# Mutational analysis of a nanobody designed against a single-strand binding protein

The target is a Flavobacteriaceae protein of the single-strand binding family.

Target sequence: MESIFISGNIGSDADVKQKSQDQFLIRFSLAATKKWIDPETGEQDSRTNWYTVFKRTKKHPQKLIDLLKKGHKVLVVGEPSYNVNTYGSGVKVEVLVNAKNIELQTFDKSDNSVSNNQNSGTDDDDLPF

Starting nanobody, numbered sequentially: QVQLVESGGGLVQAGASLRLSCAASGSISTPPLAEFGWYRQAPGKQRELVAAISISGSSTNYADSVKGRFTISRDRAKNMVYLQMNSLKPEDTAVYYCNFEDPGGWDEPDSWGQGTQVTVSS

This is the structural model for those sequences.
């Protein structure tokens, strides 16, 4: 069993497919940015890793869709997988995540870094836990 | 591309058992998020999920109406997916379809079999 924890910002509003009356599939992109000060230049530097997150639900996930909007900060816990594509002389790796848990990390106007989980009461149909 | 061929359908009496088989063939990229599923559709009704199994076989999902009676399983070596149907009821009468879903291919349609008829007489 493998698990990945990703705190990041949603790259675009989530997409939803209905597979049947009681099966829905959600997809969104997630950007995880690490920042540091370059010790040689003293300037801020950063690196962004991109993930594609999927979530299955049994009921229509309107509450979850409303939370999964571009720019929102979330913590995703899930099972990672890797899709390796070759083209020309290059290789692209797509990192896919089967989400078990998605927590909205909403902060007040002061940008409090203490985790405020607005979804702590979410049932299993909307989130993995 | 994945092709799916169902078999094992037929006419049975209520309370009987039946085993459906789905042979998967062709180019399977086998994305780690993919699932096989059995769906069914009765005349005049929407297609509904019956059972699904992850590629790893570590998780299964069942419709409430079949829990405890139906079991989905996979033989990875033979590329087969099975649906064991016990204690069949007239309400289980439908065309049963094998399905392969790959979320990584979001814009591509799922793979579907041609369907196999299951008829349960009272």
């Amino acid at each position: 069993m493998e698990s990945i924890f990703i705190s990041g910002n949603i790259g675009s509003d989530a997409d939803v497919k209905q597979k049947s009356q009681d099966q829905f599939l959600i997809r969104f992109s997630l950007a995880a940015t690490k920042k540091w000060i370059d010790p040689e230049t003293g300037e801020q530097d950063s690196r962004t890793n991109w993930y594609t997150v999927f979530k299955r639900t049994k009921k229509h996930p309107q509450k979850l869709i409303d939370l999964l909007k571009k720019g929102h900060k979330v913590l995703v816990v899930g099972e990672p997988s890797y899709n390796v594509n070759t083209y020309g002389s290059g290789v692209k790796v797509e990192v896919l995540v089967n989400a078990k848990n998605i927590e909205l990390q909403t902060f007040d106007k002061s940008d409090n870094s203490v985790s405020n989980n607005q979804n702590s009461g979410t049932d299993d149909d909307d989130l993995p836990f | 591309q994945v092709q799916l061929v169902e078999s094992g359908g037929g006419l049975v009496q209520a309370g009987a058992s039946l085993r459906l088989s789905c042979a998967a063939s062709g180019s399977i990229s086998t994305p780690p998020l993919a699932e096989f599923g059995w769906y069914r559709q009765a005349p005049g009704k929407q297609r509904e999920l019956v059972a699904a199994i992850s590629i790893s076989g570590s998780s299964t999902n069942y419709a409430d109406s079949v829990k405890g009676r139906f079991t989905i399983s996979r033989d990875r070596a033979k590329n087969m997916v099975y649906l064991q149907m016990n204690s069949l009821k007239p309400e289980d009468t439908a065309v049963y379809y094998c399905n392969f879903e790959d979320p990584g291919g979001w814009d591509e349609p799922d793979s579907w079999g041609q369907g196999t008829q299951v008829t349960v007489s009272s």

All structures and binding effects described here are computed predictions, not measurements.

## CDR1 and CDR3 around target Phe54 and Arg56

The first nanobody mutant combines Leu33→Phe in CDR1 with Pro103→Lys in CDR3. It ranks far worse than the starting design, which remains the reference (the best design so far). Leu33 rests against target Phe54, Leu96 and Asn98, and Pro103 against target Leu25 and Phe54. Extra bulk or charge may suit this largely nonpolar patch poorly, but the mutant cannot be placed reliably, so its contacts are unknown.

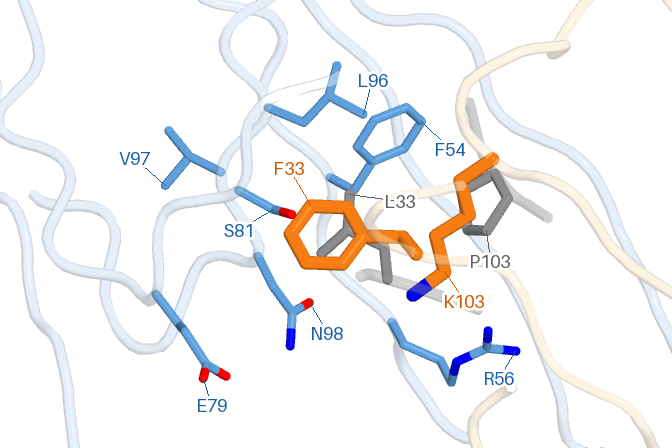
Leu33→Phe and Pro103→Lys near target Phe54, Leu96 and Asn98, with old side chains in gray, new ones in orange and target residues in blue. The close-ups each come from a single predicted structure, whose polar contacts are dashed; the text follows the consensus of the predictions, so the two can differ.

With Glu35→Lys in CDR1 and Gly105→Ala in CDR3, the modelled interaction gets stronger, and both mutations enter the reference. Glu35 forms a salt bridge with target Arg56. Lys35 instead hydrogen-bonds to target Gln23 and lies against target Phe129 and the like-charged Arg56. Binder Leu33 loses its backbone hydrogen bond to that arginine, while an unfavorable approach of binder Lys67 to target Lys58 disappears. Position 105 makes no steady contact either way, and these mixed changes do not clearly explain the gain.

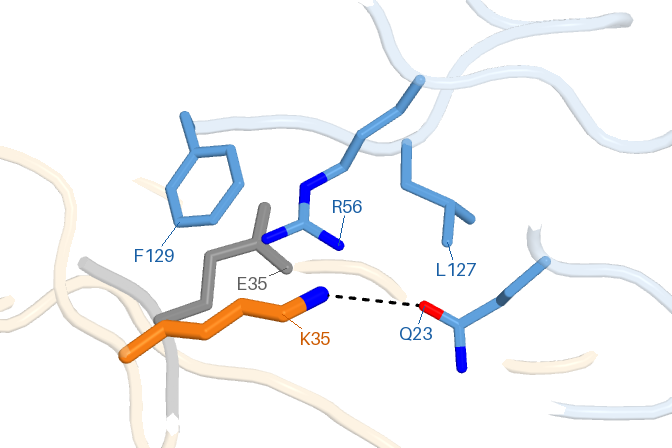
Glu35→Lys beside target Gln23, Arg56 and Phe129.

The CDR3 pair Trp106→Tyr and Asp110→Gly has a strongly negative predicted effect. Trp106 lies across target Asp15, Val16, Lys17, Leu25, Ile26, Arg27 and Phe54, and Asp110 pairs with target Lys19. The mutant has no dependable pose. Tyrosine probably covers less of these strands than the indole does, and glycine cannot form the salt bridge.

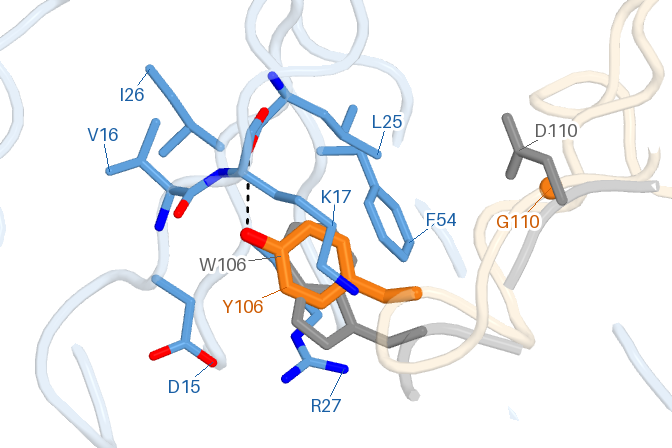
Trp106→Tyr and Asp110→Gly, shown with target Lys17, Leu25, Arg27 and Phe54.

A mutant carrying Leu33→Lys and, in CDR3, Glu101→Gln is predicted to bind much more weakly. In the reference, Leu33 touches target Phe54 and Leu96, while Glu101 forms salt bridges with target Lys19 and Arg56. Placing a charge beside nonpolar side chains may be costly, but the mutant's placement is uncertain and the two effects cannot be separated.

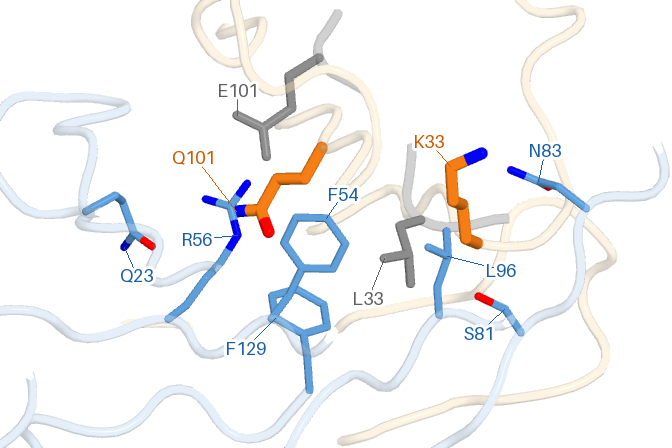
Leu33→Lys and Glu101→Gln near target Phe54, Arg56 and Leu96.

## The CDR3 tip and target Leu96

Pro31→Ser in CDR1 together with Gly104→Val in CDR3 ranks better, making this mutant the reference. Pro31 has no stable contact, whereas Ser31 grazes target Asn83. Gly104 only brushes target Phe54, and Val104 extends that light contact to target Asn83, Glu94 and Leu96. The branched side chain may add nonpolar surface or stiffen the loop, although the serine could also contribute.

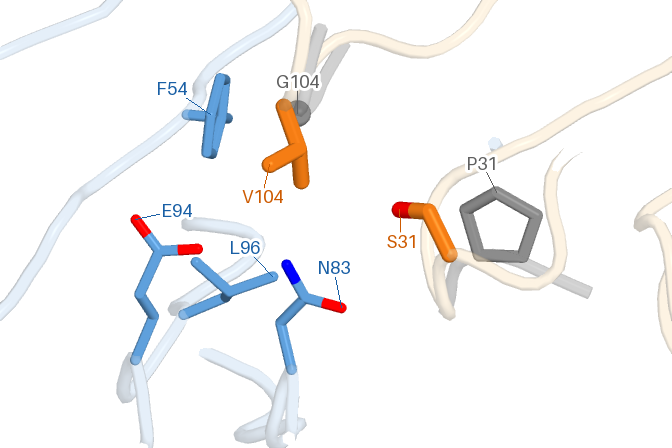
Gly104→Val and Pro31→Ser with target Phe54, Asn83, Glu94 and Leu96.

When Val104→Gly is combined with Ala105→Tyr, the modelled interaction gets weaker. Position 104 again reaches only target Phe54, and Tyr105, like alanine, finds no lasting partner. Binder Leu33 and Lys35 gain contacts, but binder Pro32 leaves target Asn83 and binder Asp64 loses a salt bridge to target Lys58. The result is consistent with a useful role for valine.

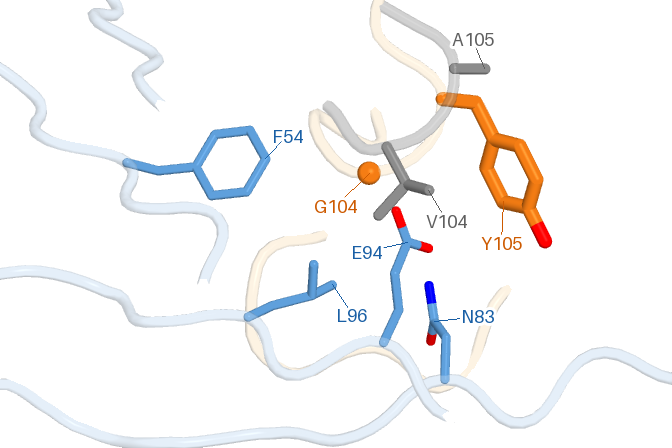
Val104→Gly and Ala105→Tyr near target Phe54 and Leu96.

Val104→Leu with Asp110→Tyr ranks far worse. The mutations lengthen a side chain next to target Phe54 and Leu96 and remove the carboxylate that pairs with target Lys19. Either could be responsible, and no reliable complex emerges to show new contacts.

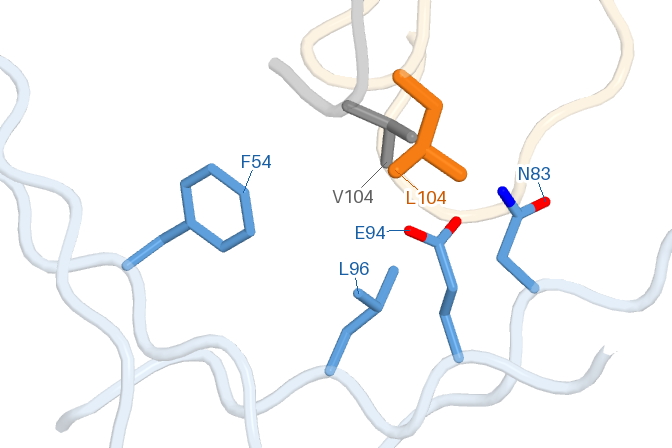
Val104→Leu, laid onto the reference pose, beside target Phe54, Asn83 and Leu96.

For Leu33→Phe with Trp106→Leu, the predicted effect is large and negative. Leucine is unlikely to replace the flat indole spanning target Lys17, Leu25 and Arg27, and phenylalanine may crowd target Phe54 and Leu96. Both ideas rest on the reference contacts, because the mutant's orientation is unresolved.

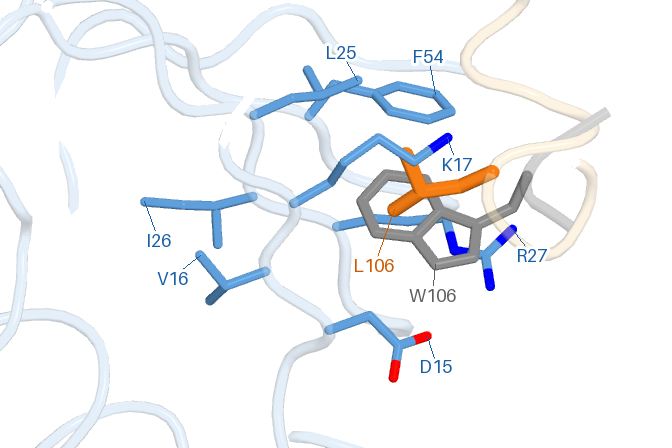
Trp106→Leu among target Lys17, Leu25, Arg27 and Phe54.

## Target Lys19, Arg56 and their surroundings

With Glu101→Tyr and Asp110→Glu, the nanobody is predicted to bind more tightly, and both mutations are carried forward in the reference. Previously, both acidic residues paired with target Lys19, and Glu101 also with target Arg56. Now Tyr101 rests against that arginine, while the longer Glu110 takes over the salt bridge to it and lies along target Lys19 and Gln23.

The pose also shifts. Binder Pro32 leaves target Ser81 and Asn83, binder Leu33 trades target Phe54 for Glu79 and Ser81, and binder Lys35 finds an opposite charge in target Glu79. The gain may reflect this whole rearrangement.

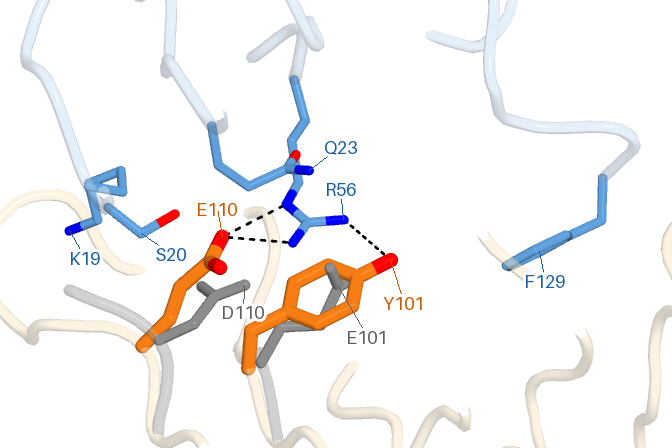
Asp110→Glu and Glu101→Tyr near target Lys19, Gln23 and Arg56, with the previous binder laid onto the new pose.

Lys35→Leu plus Trp106→Arg makes the modelled interaction much weaker. Leucine cannot keep the salt bridge to target Glu79, and arginine would bring a positive charge to the indole's site beside target Lys17 and Arg27. Poor charge matching is plausible, though the model offers no trustworthy pose.

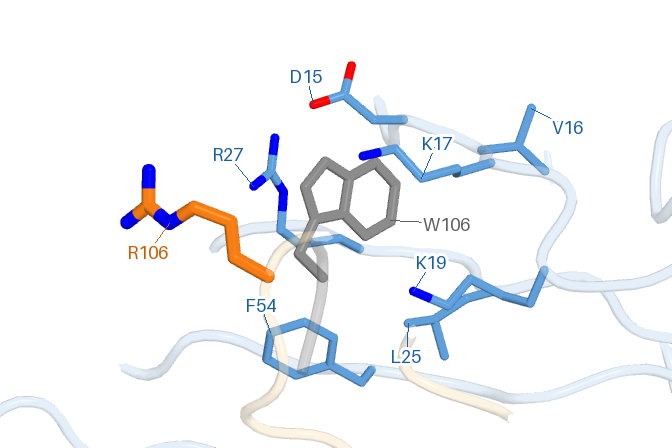
Trp106→Arg, laid onto the reference pose, with target Lys17, Leu25 and Arg27.

The mutant with Asn61→Ser in CDR2 and Tyr101→Leu ranks worse. Asn61 has no regular partner, and Ser61 only skims target Pro128. Leu101 keeps the contact with target Arg56 and adds target Phe129. However, the salt bridge from binder Lys35 to target Glu79 is lost, as are hydrogen bonds from binder Tyr39 to target Arg56 and from the binder Ala105 backbone to target Lys19. These polar losses may outweigh the added packing.

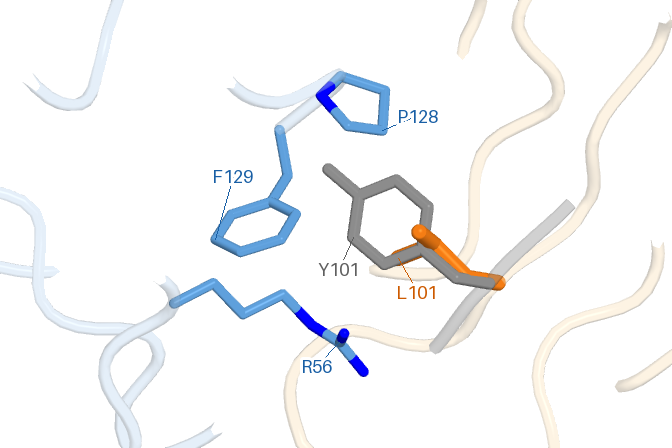
Tyr101→Leu beside target Arg56, Pro128 and Phe129.

## The target strands bearing Glu79 and Asn98

Introducing Val104→Ala and Asp107→Thr into CDR3 has a strongly negative predicted effect. In the reference, Val104 now sits against target Phe54, Leu96 and Asn98, whereas Ala104 makes only glancing contacts. Thr107 reduces a salt bridge with target Lys17 to a faint touch. The nanobody shifts, drawing its Leu33 and Lys35 away from target Glu79 and bringing its Pro32 onto target Ser81, Tyr82 and Asn83. Lost packing and lost charge pairing may both matter.

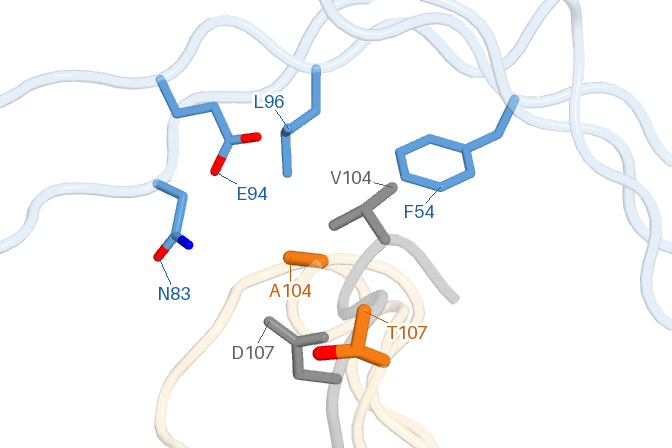
Val104→Ala and Asp107→Thr with target Phe54, Asn83 and Leu96, the reference laid onto the new pose.

A nanobody with Lys35→Glu and Val104→Leu is predicted to bind more weakly. Position 35 switches its salt bridge from target Glu79 to target Arg56, which loses its hydrogen bond with binder Tyr39. Leu104 keeps target Phe54 and Leu96 but exchanges Asn98 for Asn83, and binder Leu33 returns to target Phe54. Either mutation could drive this change of pose.

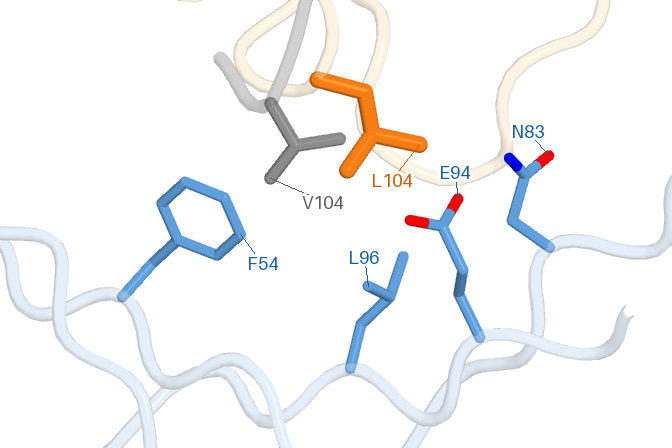
Val104→Leu near target Phe54, Asn83 and Leu96, with the reference superposed on the new pose.

Asn61→Gly with Pro103→Gly ranks far worse. Asn61 makes no persistent contact and Pro103 touches target Asn98, so direct contacts explain little of so large a drop. The mutant cannot be positioned with confidence. Replacing rigid proline with glycine may loosen the loop that presents binder Val104 and Trp106.

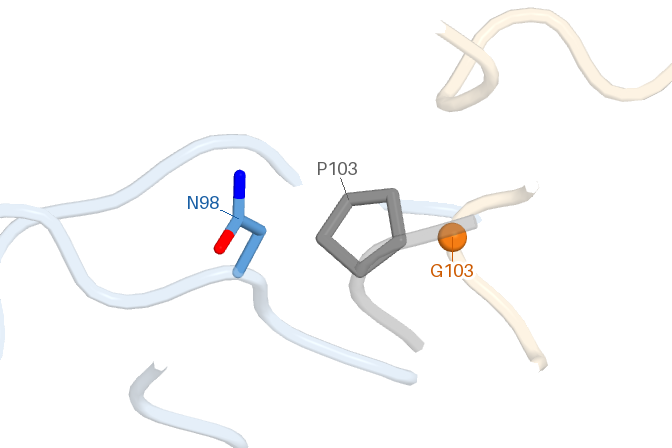
Pro103→Gly, laid onto the reference pose, beside target Asn98.

With Val104→Leu and Glu110→Asp, the modelled interaction gets weaker. Leu104 retains target Phe54 and Leu96, but both it and binder Pro103 lose target Asn98. The shorter Asp110 makes a backbone hydrogen bond with target Lys19 but no salt bridge to target Arg56, and binder Trp106 loses its backbone hydrogen bond to target Lys17. Side-chain length appears to matter even when chemical character is preserved.

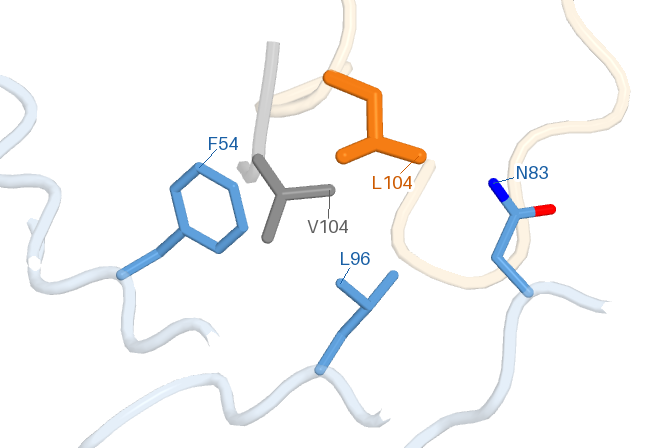
Val104→Leu with target Phe54, Asn83 and Leu96, the reference overlaid on the new pose.

## The whole interface

The best design carries Pro31→Ser, Glu35→Lys, Glu101→Tyr, Gly104→Val, Gly105→Ala and Asp110→Glu. It ranks far better than the start, and its interface is predicted with moderate confidence.

Final sequence: QVQLVESGGGLVQAGASLRLSCAASGSISTSPLAKFGWYRQAPGKQRELVAAISISGSSTNYADSVKGRFTISRDRAKNMVYLQMNSLKPEDTAVYYCNFYDPVAWDEPESWGQGTQVTVSS

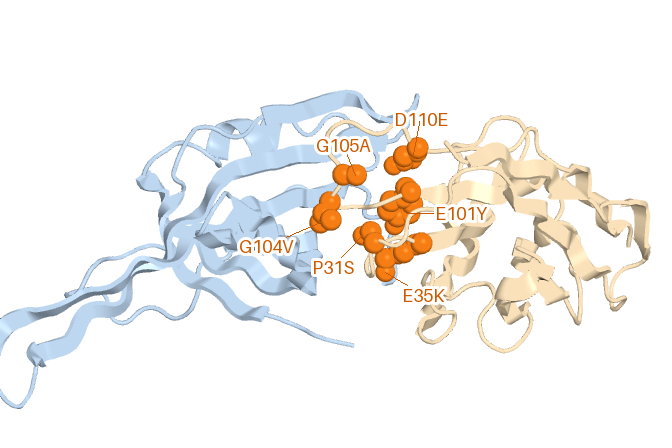
The final complex, with the target in pale blue, the nanobody in pale orange and side chains that differ from the start as orange spheres.

The predictions favor a binder that covers the target's strands with CDR3. Binder Trp106 supplies a broad aromatic surface over target Asp15 to Lys17, Leu25, Arg27 and Phe54. A compact, branched Val104, preceded by rigid Pro103, fits against target Phe54, Leu96 and Asn98. The loop's backbone adds hydrogen bonds to target Lys17 and Lys19.

Around this core, the favored design matches the target's charges. Binder Lys35 pairs with target Glu79, binder Asp107 with target Lys17, and framework Arg47 with target Asp22. Target Arg56 is met by a long acidic side chain at binder position 110, an aromatic ring at 101 and a hydrogen bond from framework Tyr39.

The predictions disfavor mutants that replace binder Trp106 or Pro103, put phenylalanine or lysine in place of Leu33, shrink or lengthen Val104, or remove the charge at 35, 107 or 110. Because every mutant changes two positions, each single-residue preference remains an inference.